Student: The target is the anti-sigma factor antagonist from Bacillales.

Target sequence: MKVMRFNMDFQENNKEYVFFLSGELDLSVAPQLRLALEPIVNKTDKPMIINLKDLTYIDSTGIGIIISVLKLRREIKSSFVVREVPESIKRLFDLTGISGFLCDGTENPV

Starting minibinder: SEMERIVEEGLDGEPLRDYYREQRAAVERALERRFPGEAGEAARRRLMREFLEIMLDIARLNAERRRQ

Here is the predicted structure of the unmutated complex.
């Protein structure tokens, strides 16, 4: 029996800030994710990465968080990259029109 | 509401409009479950507005991409 479980692992090194998201990202866990992103999203010293390899589901709330990060990072001219996007989620990114802003597996040079 | 009308008018194509309608219904149900009753009404209204703002952002990004 599958249980909806969201998990987030944050790692920082001298090159990147990386958030590994797994499970199901929806309205119920959005505050948790926003809280974790808050201290990092305004930092300009290193690229910010969201890795989606193990994410199995994302709803409009989750997409909204990604859009918010994208807009903010563009405004402060700091790198933001989304990596390892599963096919099902890539289709949602295509549908919503944000795919071109979120290159899978490639860094998004500014 | 007027915001809902603006969102639907801005979403390009039936697949995206269907996605909006499905998500709106799911969000509404989730909010009622999490913030029930009169005590939860303010939270439900605020978070529904946040959802609508997300969909509006999507509509605007789609329009921006089509124009370049």
């Amino acid at each position: 029996m599958k249980v909806m479980r969201f998990n987030m692992d944050f790692q920082e090194n001298n090159k990147e800030y990386v958030f590994f998201l797994s499970g199901e990202l929806d309205l119920s866990v959005a505050p948790q994710l926003r809280l974790a992103l808050e201290p990092i999203v305004n930092k300009t010293d290193k690229p910010m990465i969201i890795n989606l390899k193990d994410l199995t589901y994302i709803d409009s709330t989750g997409i909204g968080i990604i859009i918010s990060v994208l807009k903010l990072r563009r405004e402060i001219k700091s790198s933001f990259v989304v990596r390892e996007v599963p096919e099902s989620i890539k289709r949602l990114f295509d549908l919503t029109g944000i795919s071109g802003f979120l290159c899978d597996g490639t860094e998004n040079p500014v | 509401s007027e915001m809902e009308r603006i969102v639907e008018e801005g979403l390009d194509g039936e697949p995206l409009r269907d996605y909006y309608r499905e998500q709106r219904a799911a969000v509404e149900r989730a909010l009622e479950r999490r913030f029930p009753g009169e005590a939860g009404e303010a939270a439900r209204r605020r978070l529904m507005r946040e959802f609508l703002e997300i969909m509006l952002d999507i509509a605007r990004l789609n329009a921006e991409r089509r124009r370049q």

All structures and binding changes here are computed predictions, unconfirmed by measurement.

In the first trial, is Q23A+N62L in the binder favourable or unfavourable for binding?

Tutor: Strongly unfavourable, by prediction. Binder Q23, on helix 2, hydrogen-bonds to the side chain and backbone of target S60, while N62, on helix 3, bonds to the backbone of target T96. Neither new side chain can make such bonds, and the variant has no reliable pose. Either loss could be responsible, and the start remains the parent sequence.

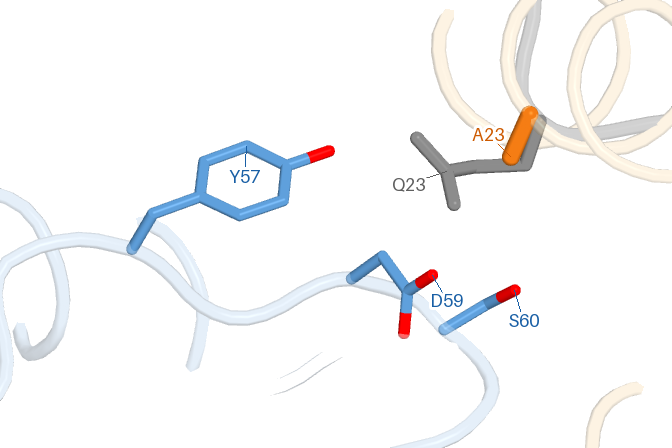
Q23A overlaid on the parent's pose near target Y57, D59 and S60, with the old side chain gray, the new one orange and target residues blue. In every panel, a dashed line is a polar contact in that particular model; some don't hold up in repeat predictions, and the text doesn't count them.

Student: I need a binder at least as good as the parent sequence. Does Q23K+I54T clear that bar?

Tutor: Yes, it is predicted to surpass it by far. Binder K23 gives up the bonds to target S60 and only grazes target Y57. On helix 3, T54 keeps isoleucine's contact with target G64 and adds I63, while binder L47 now meets target L27. The smaller threonine may let the helix sit closer, though this trial cannot separate the mutations. Both carry forward.

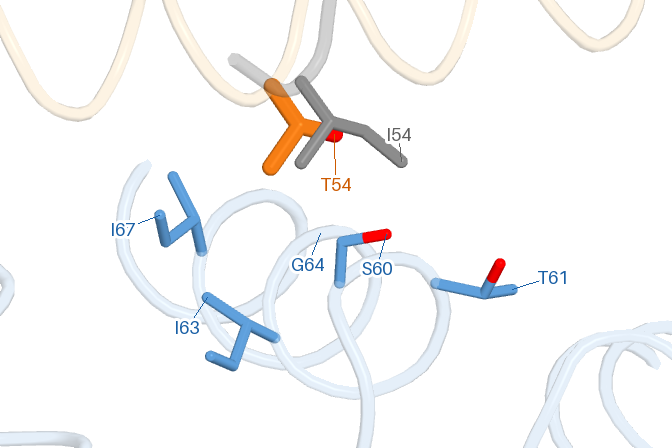
I54T beside target S60, T61, I63, G64 and I67.

Student: If we make R65F, do we lose affinity?

Tutor: Yes, predicted affinity falls sharply. Binder R65, late in helix 3, rests against target F101. An aromatic partner might seem suitable, but the variant cannot be placed with confidence. Perhaps this spot beside the target's G97 loop needs a flexible, polar side chain.

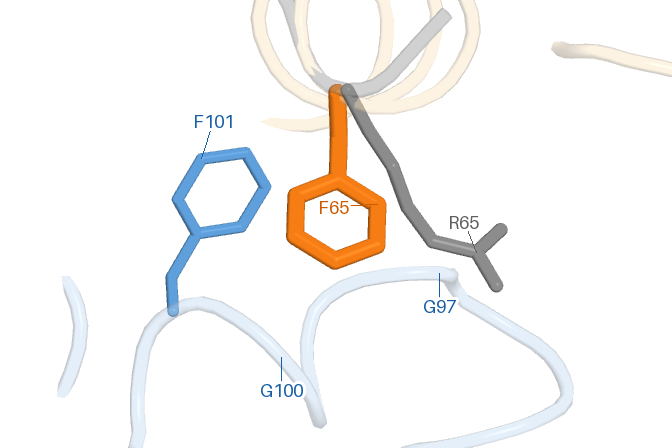
R65F overlaid on the parent's pose near target G97, G100 and F101.

Student: Is Y19F+M55F favourable or unfavourable?

Tutor: Favourable in the model, and it becomes the parent sequence. On binder helix 2, F19 lies against target L92 and L95 as tyrosine did. On helix 3, F55 brushes target S60, where methionine had no lasting contact. Shedding a hydroxyl may suit the leucine patch, but the contacts change too little to credit either mutation.

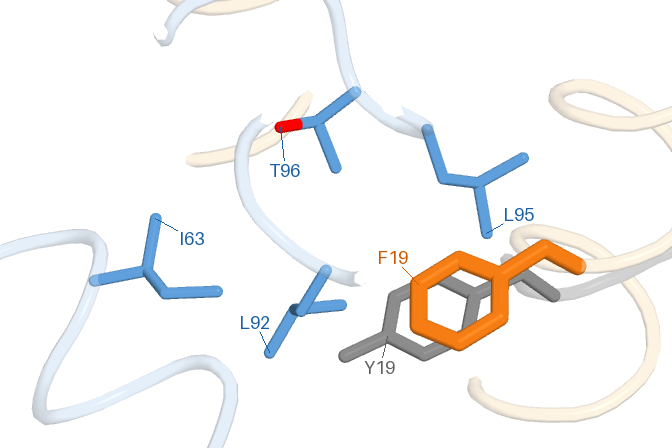
Y19F among target I63, L92, L95 and T96.

Student: Does L61V+R65F at least match the parent sequence?

Tutor: No, it is predicted to fall far short, with no dependable pose. Binder L61 nestles against target I67, L70 and F101, and R65 against target G97 and F101. Valine may be too short for that patch, but R65F was already damaging alone and could explain the result.

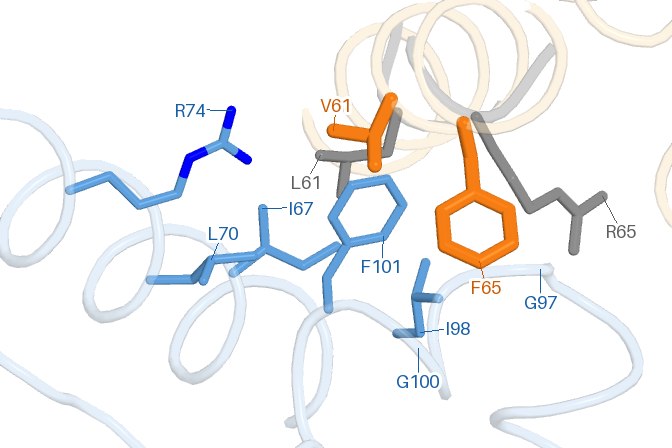
L61V+R65F overlaid on the parent's pose near target I67, L70, G97 and F101.

Student: Do we lose affinity with N62L alone?

Tutor: Yes, computed affinity drops steeply, and the binding mode becomes uncertain. Leucine is close to asparagine in size but cannot hydrogen-bond to the backbone of target T96, which suggests that the polar amide is what matters.

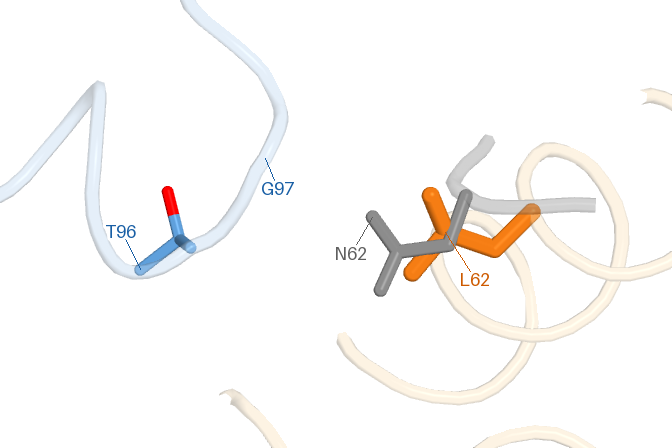
N62L beside target T96 and G97.

Student: Does L47Y+N62M help or hurt binding?

Tutor: It is predicted to hurt greatly, and no convincing complex emerges. In the parent, binder L47 on helix 3 touches target L27, where tyrosine might be too bulky. Methionine, like leucine, cannot replace the bond from N62 to target T96. Their separate effects are unknown.

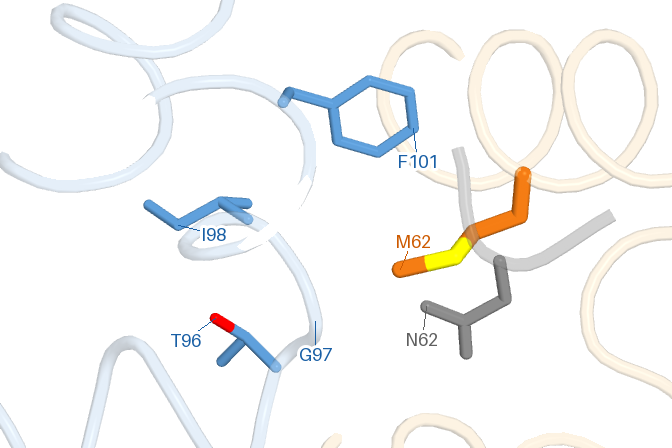
N62M near target T96, G97, I98 and F101.

Student: Is I58S at least as good as the parent sequence?

Tutor: No, it is modelled as much worse. Binder I58, on helix 3, spans target I67 and T96. Small, polar serine would probably leave a gap in the middle of the interface, though there is no trustworthy pose to show it.

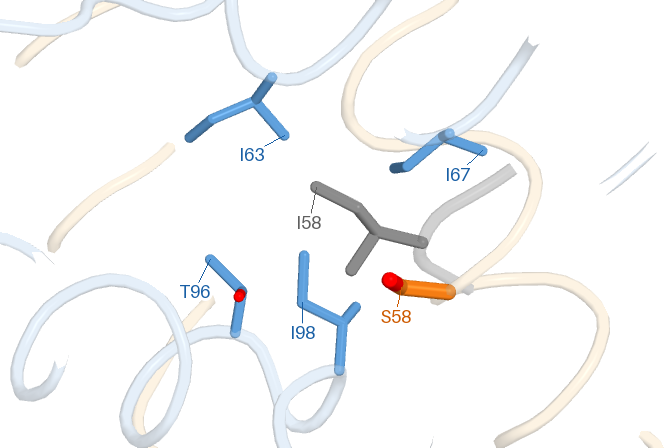
I58S overlaid on the parent's pose near target I63, I67, T96 and I98.

Student: Would E64R cost us affinity?

Tutor: Yes, a large loss is expected. Binder E64 forms a salt bridge with target R74 and leans on target F101. Arginine would bring like charges together, a plausible reason why the variant finds no clear placement.

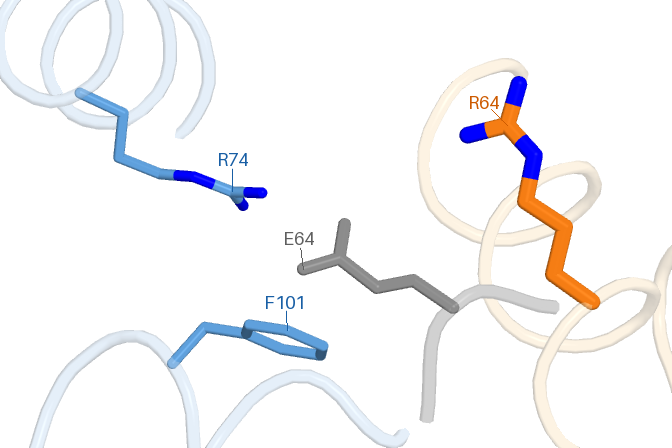
E64R overlaid on the parent's pose near target R74 and F101.

Student: Is N62T favourable or unfavourable?

Tutor: Very unfavourable in the prediction, with no reliable pose. Threonine can form hydrogen bonds, but its short, branched side chain may not reach the backbone of target T96 as asparagine does. Polarity alone seems insufficient.

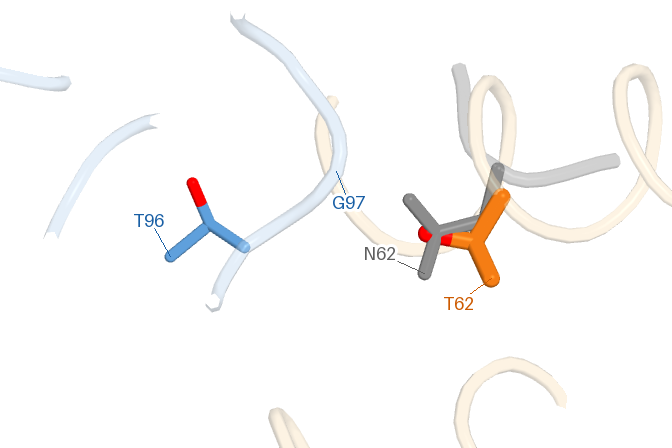
N62T overlaid on the parent's pose near target T96 and G97.

Student: Does L16W+L61Y hold up against the parent sequence?

Tutor: No, its predicted binding is far weaker. Binder L16, on helix 2, sits against target L95 and T96, and L61 against target I67, L70 and F101. Large rings could crowd either site, but the complex is too uncertain to say which.

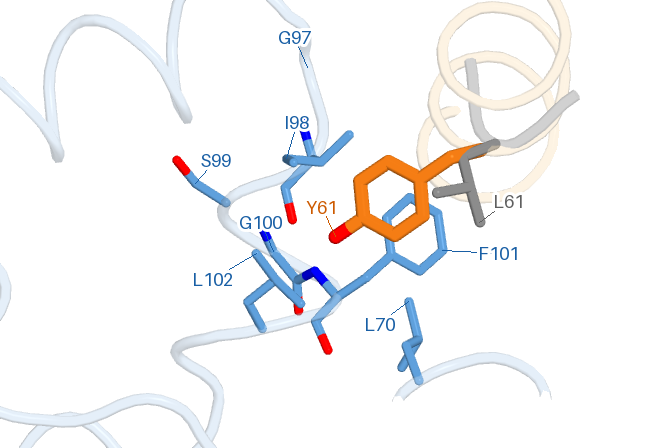
L61Y overlaid on the parent's pose near target L70, I98 and F101.

Student: If we make L16G+L61P, do we lose affinity?

Tutor: Yes, modelled affinity falls heavily, and no credible pose remains. Glycine removes the side chain that meets target L95 and T96. Proline offers less to the patch around target L70 and may kink binder helix 3. Both tend to destabilise helices, so the fold may suffer along with the packing.

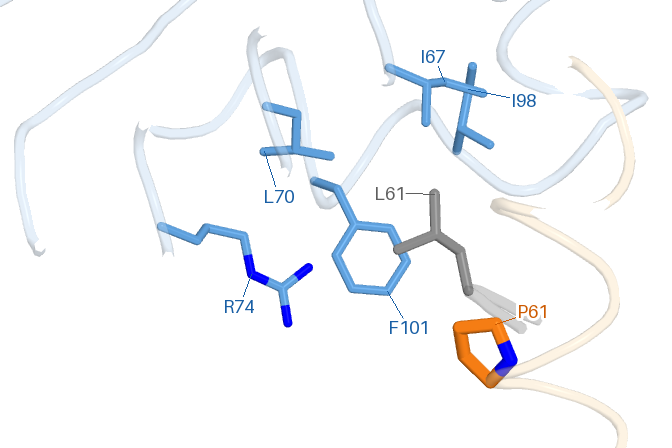
L61P overlaid on the parent's pose near target I67, L70 and F101.

Student: Is K23Q favourable or unfavourable?

Tutor: Favourable, by prediction, and it joins the parent sequence. Lysine has no stable contact here, whereas restoring glutamine recovers the hydrogen bonds to the side chain and backbone of target S60. Packing shifts too: binder F19 gains target I63 and T96, and binder L31 replaces L47 against target L27. Binder L16 loses target L95, and binder T54 loses target I63. Since glutamine beats lysine, I54T probably drove the gain in the second trial.

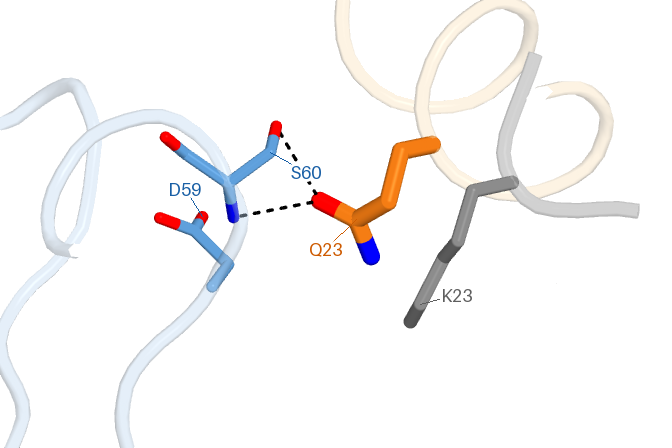
K23Q beside target D59 and S60.

Student: Does Q23F+L31F clear the bar this parent sets?

Tutor: No, it is predicted to miss widely, without a well-defined pose. Phenylalanine cannot make glutamine's bonds to target S60, and a ring at binder position 31 may fit target L27 less well than leucine. The trial does not distinguish these explanations.

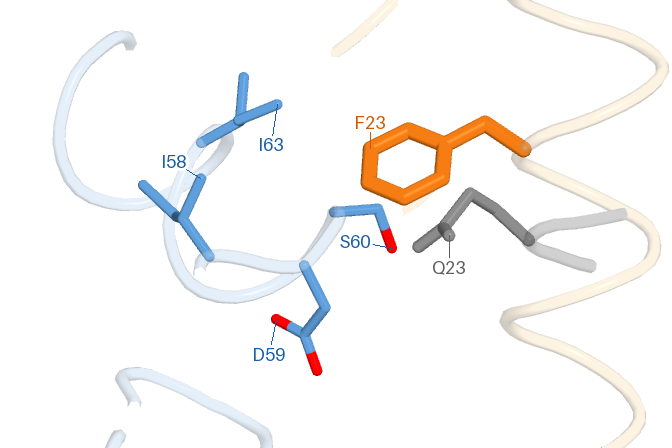
Q23F near target I58, D59, S60 and I63.

Student: Do we lose affinity with F19D?

Tutor: Yes, the computed loss is large, and the binder's placement becomes doubtful. Its F19 covers target I63, L92, L95 and T96. Aspartate would remove the ring and put a charge against a mostly nonpolar surface, probably at a high cost in lost hydration.

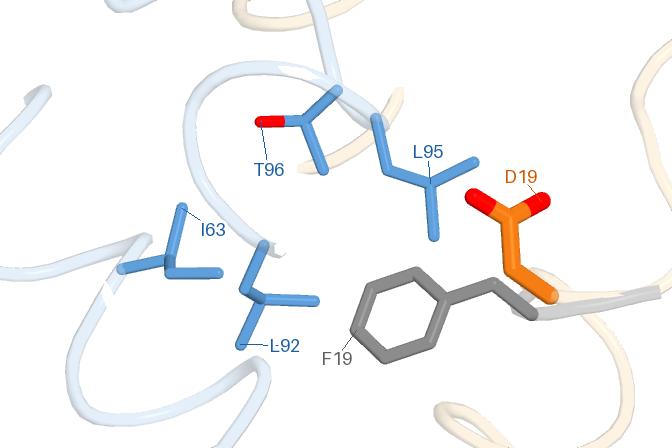
F19D overlaid on the parent's pose near target I63, L92, L95 and T96.

Student: Is P15L+Y20L good or bad for binding?

Tutor: It is predicted to be much worse. Binder position 15 only skims target L95 before and after, and position 20 holds no steady contact either way, so the contacts do not explain it. An effect on the shape or support of helix 2 is possible.

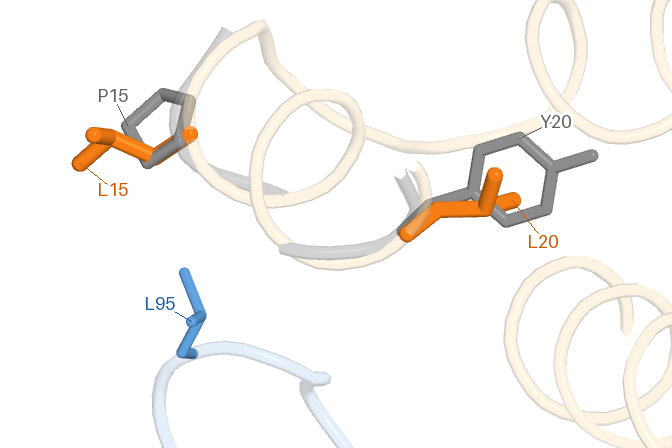
P15L+Y20L with target L95.

Student: Is Q23H at least as good as the parent sequence?

Tutor: No, it falls far short in the model. Histidine still touches and hydrogen-bonds to target S60, but loses the bond to its backbone. Binder F19 also loses target I63 and T96, and binder R34 loses its bond to the backbone of target L27. Glutamine's reach and geometry may help seat the whole helix.

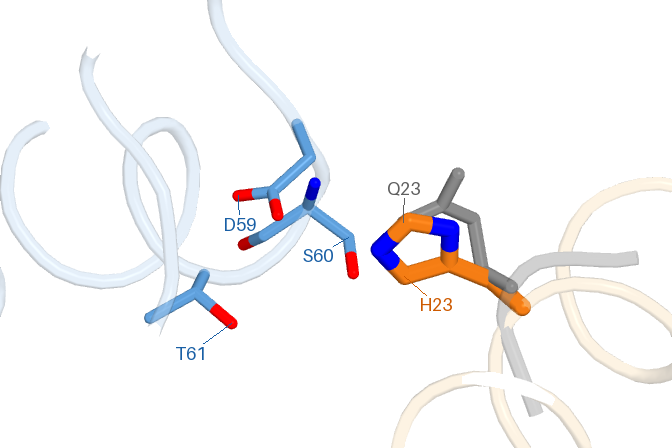
Q23H beside target D59, S60 and T61.

Student: Which design ranks best overall?

Tutor: The one carrying Y19F+I54T+M55F, with Q23 as in the start. It is predicted to bind far better than the starting design, with a confidently modelled interface.

Its sequence: SEMERIVEEGLDGEPLRDFYREQRAAVERALERRFPGEAGEAARRRLMREFLETFLDIARLNAERRRQ

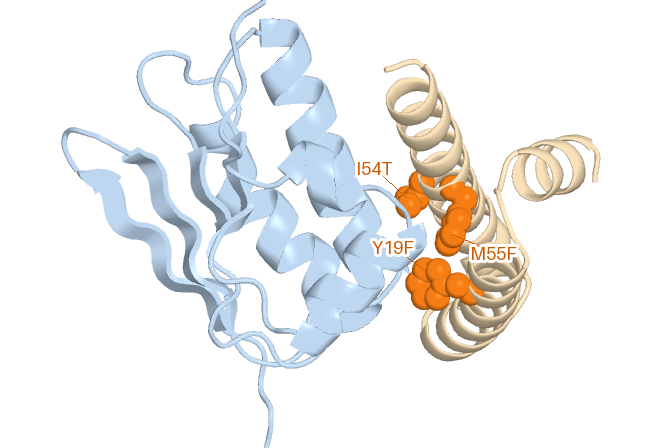
The whole final complex, with the target pale blue, the binder pale orange and side chains that differ from the start as orange spheres.

Student: What does this target want from a binder?

Tutor: The predictions favor well-fitted nonpolar side chains along helices 2 and 3. Binder F19 covers target I63, L92, L95 and T96; binder I58 spans target I67 and T96; and binder L61 meets target I67, L70 and F101. Leucines at 16 and 31 extend that surface. Small T54 appears to suit target G64, while the separate value of binder F55 is unknown.

Around this core, they favor specific polar partners: glutamine at 23 for target S60, asparagine at 62 for the backbone of target T96, glutamate at 64 for target R74, and arginine at 65 by target G97 and F101. Binder D57 and E50 also form salt bridges with target K71 and R34, respectively, though neither was varied.

The predictions argue against replacing the amides at 23 and 62, putting small polar or charged residues at 19 or 58, reversing the charge at 64, or placing phenylalanine at 65. On the less direct evidence of paired mutations, they also disfavor bulky rings or helix breakers at 16 and 61, and changing P15 and Y20 together to leucine, even though those two scarcely meet the target.